Nanobody design against the bacterial dinitrogenase iron-molybdenum cofactor protein

Target sequence: MKVAFAIEAGDGLNAQVCPNFGRAPRFLIVDSKDNSTEVLENKAAQEAHGAGTGAAAMISKHGVQAIVAGRFGPKAFDALSAAEIAMYEAPADQTVKTVLVQIQAGTLKKL

Starting nanobody, numbered sequentially along its chain: EVQLVESGGGLVQAGGSLRLSCVASGINANLDFMAWYRQPPGNERDWVATIAGGKRIEADSVKGRFTVSRDNAKNTLYLQMNSLEPEDTATYYCWDFDNPIWGQGTLVTVSS

Folding the sequences together gives this model.
């Protein structure tokens, strides 16, 4: 399963989750089978309008089944739902590795 | 540089038990965020169990049969495997979330 994380800084499992999905500077894609990672720069983050829908389109192209962020705006929510991508909210002060453990445990809040 | 060495694999009959060990070594070696994965022959690697911050979690397929644990004095992560089934046949790997590296793996074969 491929899970994307909206992240603030860093590019590894210690990166912090970003509070806003559409404005996150980067996404970290983790393949849960072999823990391989891929970093995506979020080019949509700097657009005046449509950052959330642009980010959702970018994520959809990478075969992602789930996305983690601190929160999702209503247009991003709609776009991700239409793409059948599960959405998880995590506190912005958590790291990717901590959230991965919560996903393994089934304790992370799904929207 | 951290190194992970798994051991304890072998051939066992269904219903049997094995304990796997993963010894971590190196300057930054620690057991704070560790996991076991397995790769069945011809298949992708799958998560088995995680130990993180004192919390222990097992995948549904092994819950009640496998237990992850650690001994910090020996820098060793364990996987106690009970009630083994042929579907548990795989190479078992340990994984360090803090130093994202794999061990070499240890083969477990469960015969029917």
């Amino acid at each position: 399963m491929k899970v994307a994380f909206a992240i603030e800084a860093g590019d590894g499992l210690n990166a912090q989750v970003c509070p806003n999905f559409g404005r996150a500077p980067r996404f970290l894609i983790v393949d849960s089978k072999d823990n391989s990672t891929e970093v995506l720069e979020n080019k949509a983050a700097q657009e005046a309008h449509g950052a959330g829908t642009g980010a959702a389109a970018m994520i959809s192209k990478h075969g992602v089944q789930a996305i983690v962020a601190g929160r999702f705006g209503p247009k991003a929510f709609d776009a991700l739902s239409a793409a059948e991508i599960a959405m998880y909210e995590a506190p912005a002060d958590q790291t990717v590795k901590t959230v991965l453990v919560q996903i393994q445990a089934g304790t992370l809040k799904k929207l | 540089e951290v190194q992970l060495v798994e051991s304890g694999g072998g051939l066992v009959q269904a219903g049997g038990s094995l304990r796997l060990s993963c010894v971590a070594s190196g300057i930054n070696a620690n057991l704070d965020f560790m996991a076991w994965y397995r790769q069945p022959p011809g298949n992708e690697r799958d998560w088995v169990a995680t130990i993180a911050g004192g919390k222990r979690i097992e995948a549904d397929s092994v819950k009640g049969r496998f237990t992850v644990s650690r001994d910090n004095a020996k820098n060793t992560l364990y996987l106690q495997m009970n009630s083994l089934e042929p579907e548990d046949t795989a190479t078992y790997y340990c994984w360090d979330f803090d130093n994202p590296i794999w061990g070499q793996g240890t083969l477990v074969t469960v015969s029917s």

All structures and binding effects here were computed, not measured.

The first mutant combined two binder changes, F33H in CDR1 and K55F in CDR2. F33 had packed against the target's K97 and V101, while K55 had no stable contact. The pair was predicted to weaken binding greatly. No reliable pose emerged, though the smaller, more polar histidine plausibly suited V101 less well.

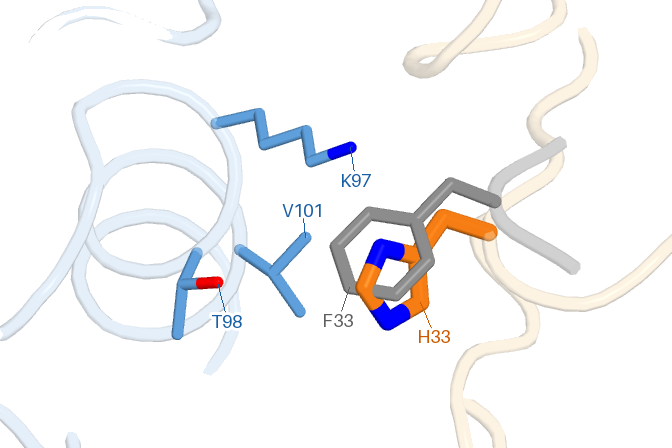
F33H near target K97, T98 and V101, with the old side chain gray, the new one orange and target residues blue. Here and below, any dashes link polar atoms that lie close in one sampled model; the discussion ignores those that don't recur across predictions.

I57V shortened a CDR2 side chain resting on target A105, and F97H replaced a CDR3 ring lying against target K97. Predicted binding fell sharply. The complex could not be placed with confidence, so lost hydrophobic surface was only a possible cause.

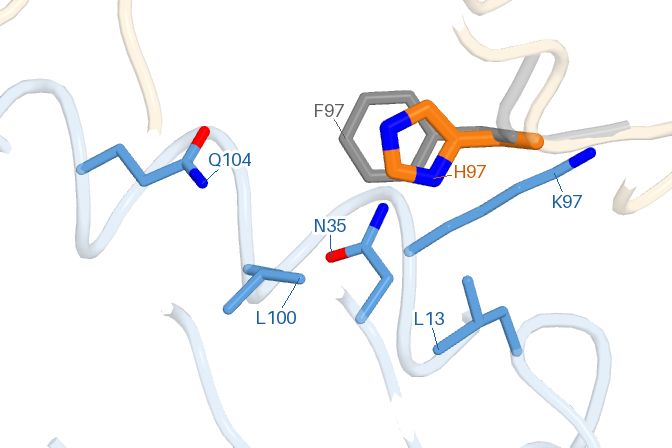
F97H beside target L13, N35, K97, L100 and Q104.

A52V enlarged a CDR2 residue touching target V101, while W95S removed the CDR3 indole that met target N35. This mutant was also predicted to bind far more weakly. Its pose was uncertain, but serine could hardly have filled a tryptophan's space.

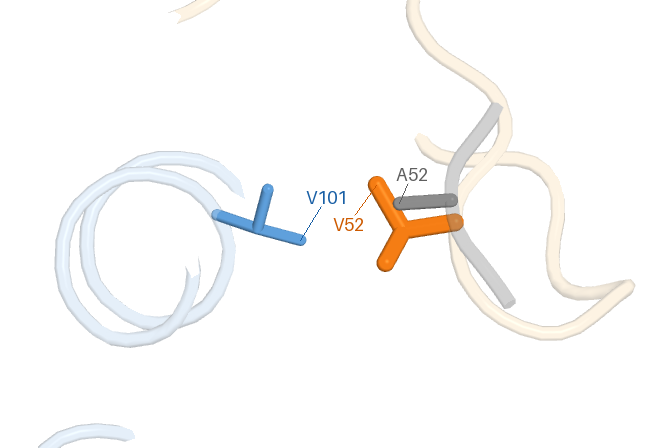
A52V, overlaid on the earlier design's pose, near target V101.

W95L altered the same contact with N35, and D98S removed a CDR3 carboxylate that formed a salt bridge with target K97. The model predicted a large loss of binding. Without a dependable pose, neither change could be singled out.

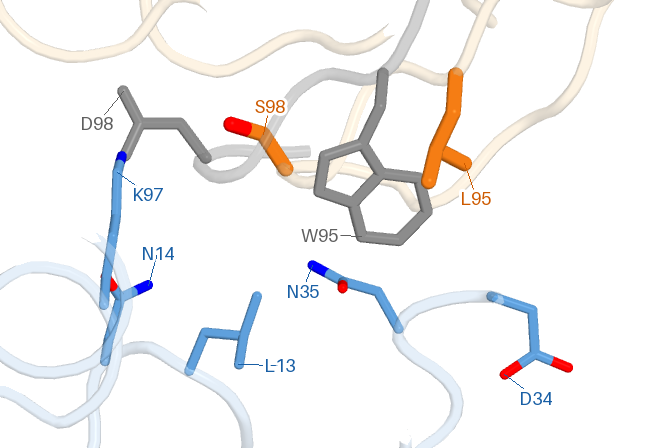
W95L and D98S with target L13, N14, D34, N35 and K97.

A52E and P100E introduced two glutamates. A52 had touched target V101, and P100, in CDR3, had no steady partner. Together they were predicted to strengthen binding, and this mutant became the running best. E52 hydrogen-bonded to target T98, while E100 packed on L13 and bonded to its backbone. Binder residues F33, W47 and W95 gained contacts with T98, A105 and L13 respectively, although T50 lost its bond to Q104 and I57 its packing on A105. The glutamates probably helped by reaching polar partners on both a helix and a loop.

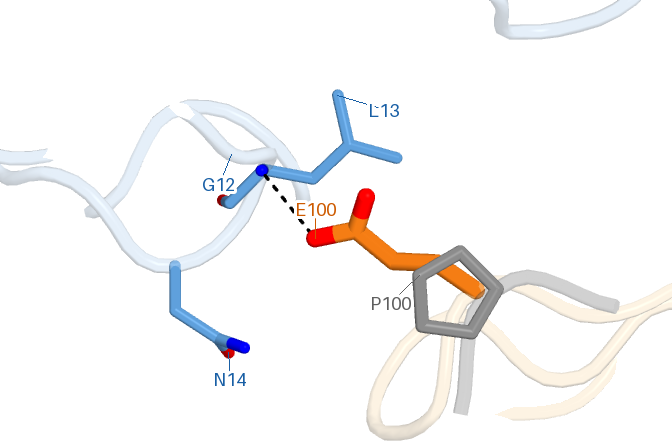
P100E near target G12, L13 and N14.

On that background, F97I was paired with D98S. F97 now touched target L13, K97 and V101, and D98 combined its K97 salt bridge with a backbone hydrogen bond to N14. Binding was predicted to weaken severely. No trustworthy pose was found, but branched isoleucine may have been unable to cover what the flat ring had.

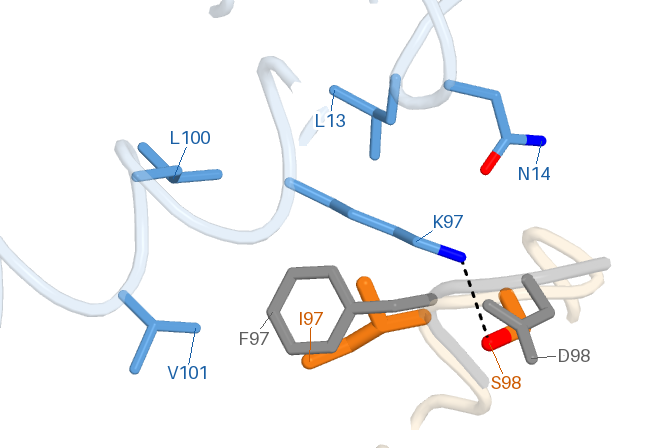
F97I and D98S among target L13, N14, K97, L100 and V101.

F97L changed the same ring, and E100M replaced the glutamate bonded to the backbone of target L13. Predicted binding dropped far below the running best. L97 only grazed the ring's three partners, and M100 kept the L13 packing without the hydrogen bond. Both losses probably counted.

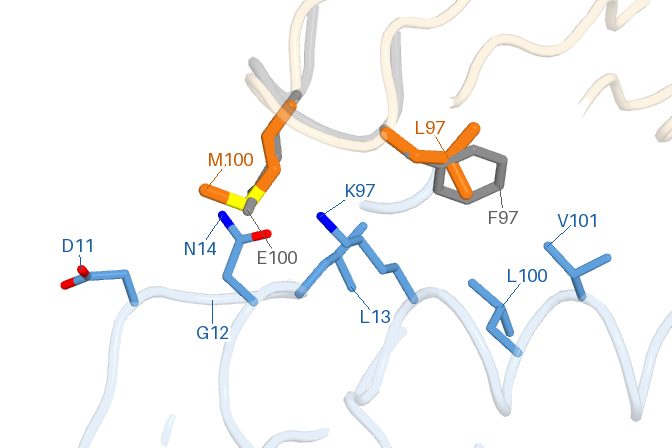
F97L and E100M with target D11, G12, L13, N14, K97, L100 and V101.

W95N replaced the indole packed on target L13 and N35, while E100L altered the other contact with L13. The pair was predicted to weaken binding substantially. N95 hydrogen-bonded to N35 but no longer packed on L13, and L100 touched L13 without bonding to it. One new polar contact apparently could not repay those losses.

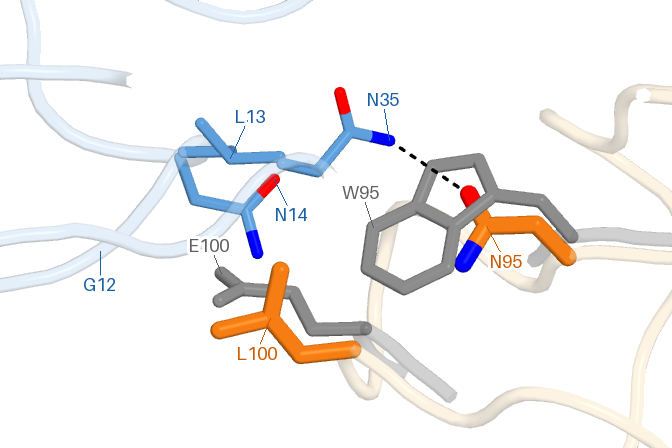
E100L and W95N near target G12, L13, N14 and N35.

In CDR2, T50Y enlarged a residue touching target V101, and E52D shortened the one bonded to T98. This mutant was predicted to weaken binding. Y50 still met V101 and I57 regained A105, but D52 had no lasting contact. Aspartate, one methylene shorter, probably fell short of T98.

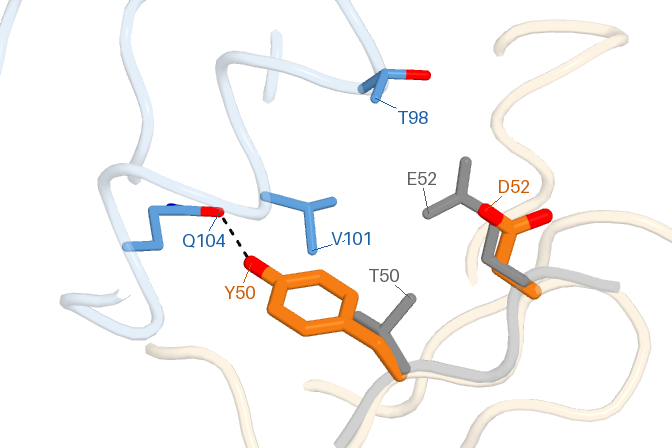
T50Y and E52D beside target T98, V101 and Q104.

I57F and E58Y placed two aromatic rings in CDR2, where I57 had only brushed target V101 and A105 and E58 had no steady contact. They were predicted to strengthen binding, and both were carried into the new running best. F57 packed on V101 and A105, while Y58 found no stable partner. Fuller coverage of this hydrophobic helix face was the likelier explanation, though F57 was not tested alone.

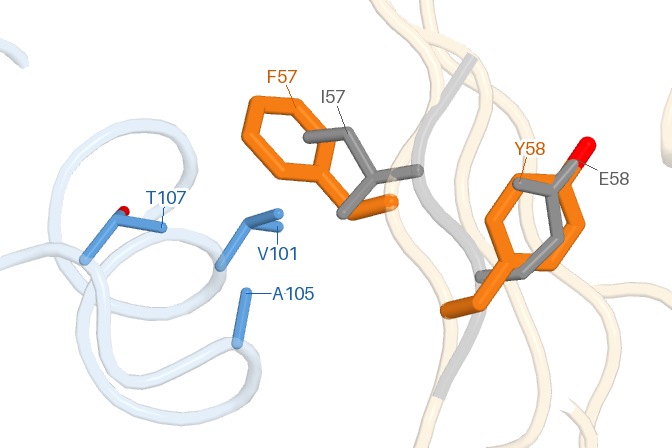
I57F and E58Y near target V101, A105 and T107.

R56L changed a CDR2 residue with no regular contact. E100P restored the original proline where glutamate had packed on target G12 and L13 and bonded to the L13 backbone. Predicted binding weakened. Neither new residue engaged the target, and W95 lost L13 while D98 lost its bond to N14. This suggested that E100 also helped seat the surrounding CDR3 loop.

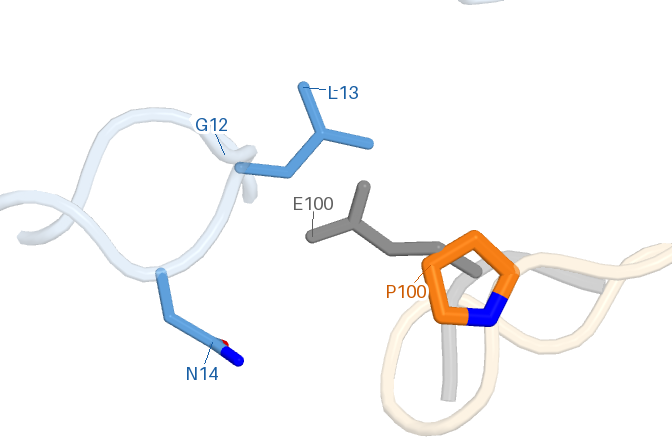
E100P with target G12, L13 and N14.

E52I replaced the glutamate bonded to target T98, and F57W enlarged the ring on V101 and A105. The prediction was weaker binding than for the running best. W57 retained both contacts, but I52 made none consistently. As with aspartate, losing the T98 bond was the probable cost.

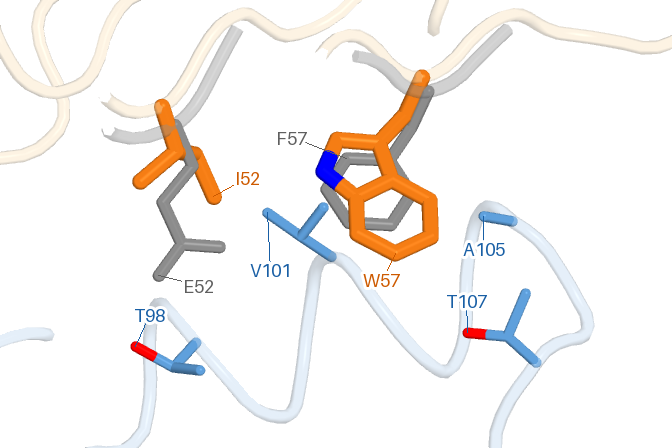
F57W and E52I near target T98, V101, A105 and T107.

F33H and F97L replaced two rings that shared target K97 and V101, with F33 also touching T98 and F97 touching L13. Binding was predicted to be much weaker. H33 barely reached K97, and L97 kept only that lysine. Neither covered V101, suggesting that this patch needed broad nonpolar side chains.

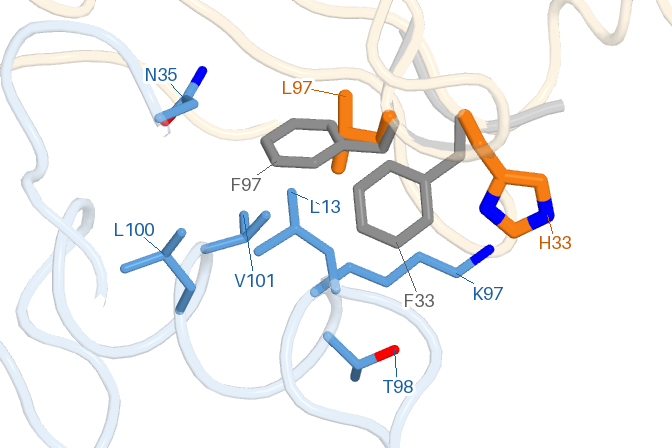
F97L and F33H among target L13, N35, K97, T98, L100 and V101.

W95L and E100M altered the CDR3 residues that met target L13 and N35, and G12 and L13, respectively. A steep fall in binding was predicted. L95 scarcely touched N35, M100 kept only its L13 packing, and D98 lost its bond to N14. Hydrophobic character alone seemed no substitute for the indole's size or the carboxylate's hydrogen bond.

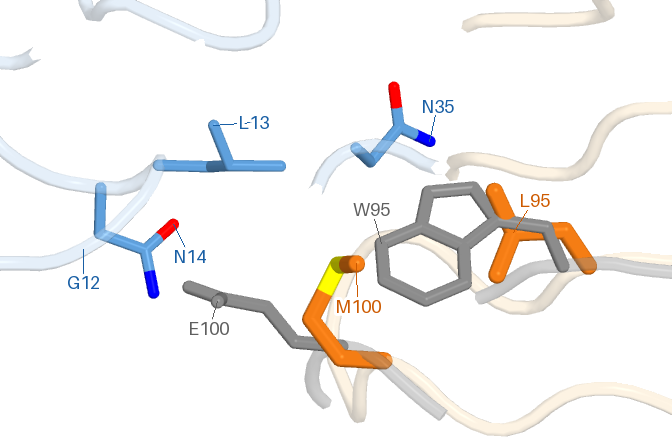
E100M and W95L beside target G12, L13, N14 and N35.

F57L and F97L substituted leucine for the rings on target V101 and A105, and on L13, K97 and V101. The mutant was predicted to weaken binding greatly. L57 held only A105 and L97 only K97, so the smaller side chains apparently left V101 poorly covered.

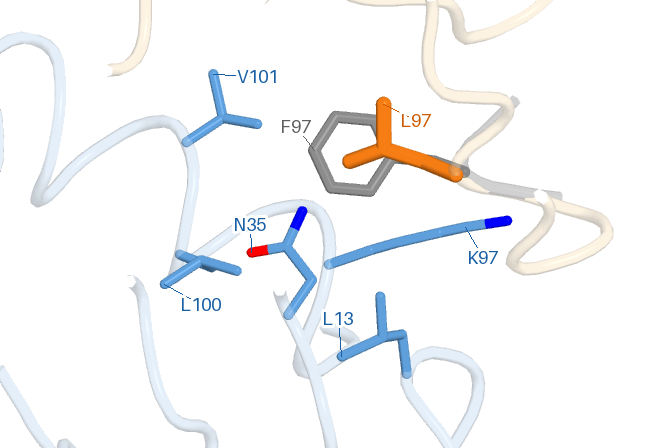
F97L with target L13, N35, K97, L100 and V101.

T50S trimmed a residue touching target V101, while D98S replaced the aspartate that engaged N14 and K97. Predicted binding was essentially unchanged, and the running best stood. S50 still met V101, and S98 kept the backbone bond to N14 while hydrogen-bonding to K97. The salt bridge therefore looked dispensable, pointing toward W95L and F97I as the causes of the earlier losses involving D98S.

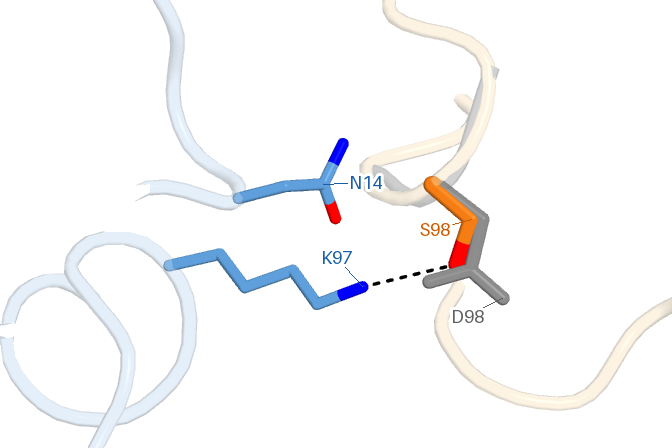
D98S near target N14 and K97.

F57T removed the ring on target V101 and A105, and E100F put a ring in place of the glutamate on G12 and L13. Binding was predicted to weaken markedly. T57 hardly reached its partners, and F100 packed on L13 without a hydrogen bond. The W95 contact with L13 and the D98 bond to N14 disappeared too, suggesting that both sides of the interface had loosened.

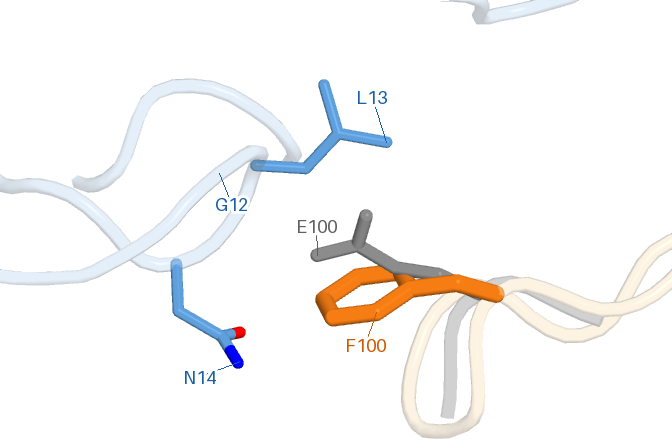
E100F beside target G12, L13 and N14.

The overall best design carried A52E, I57F, E58Y and P100E. It had a confidently modelled interface and was predicted to bind far more strongly than the starting nanobody.

Final sequence: EVQLVESGGGLVQAGGSLRLSCVASGINANLDFMAWYRQPPGNERDWVATIEGGKRFYADSVKGRFTVSRDNAKNTLYLQMNSLEPEDTATYYCWDFDNEIWGQGTLVTVSS

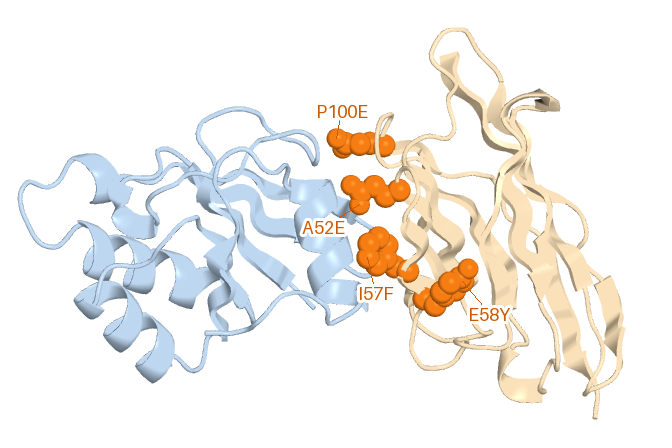
The whole final complex, with the target pale blue, the binder pale orange and side chains differing from the start as orange spheres.

The predictions favored broad aromatic side chains over the target's helix from K97 to A105. Binder F33, F57 and F97 converged on V101, with F97 also reaching L13, and W95 spanned L13 and N35. They also favored glutamates at binder positions 52 and 100, long enough to hydrogen-bond to target T98 and the L13 backbone. Small polar residues sufficed at binder positions 50 and 98. The framework contacts went untested: Y37 with target N35 and Q104, E44 and D46 with K33, W47 with Q104 and A105, and W102 with D34.

The changes to avoid, by these predictions, were smaller or more polar replacements for the four aromatics, a shorter acid at position 52, and nonpolar replacements for either glutamate. Because every mutant carried two changes, these preferences rested on recurring patterns rather than isolated effects.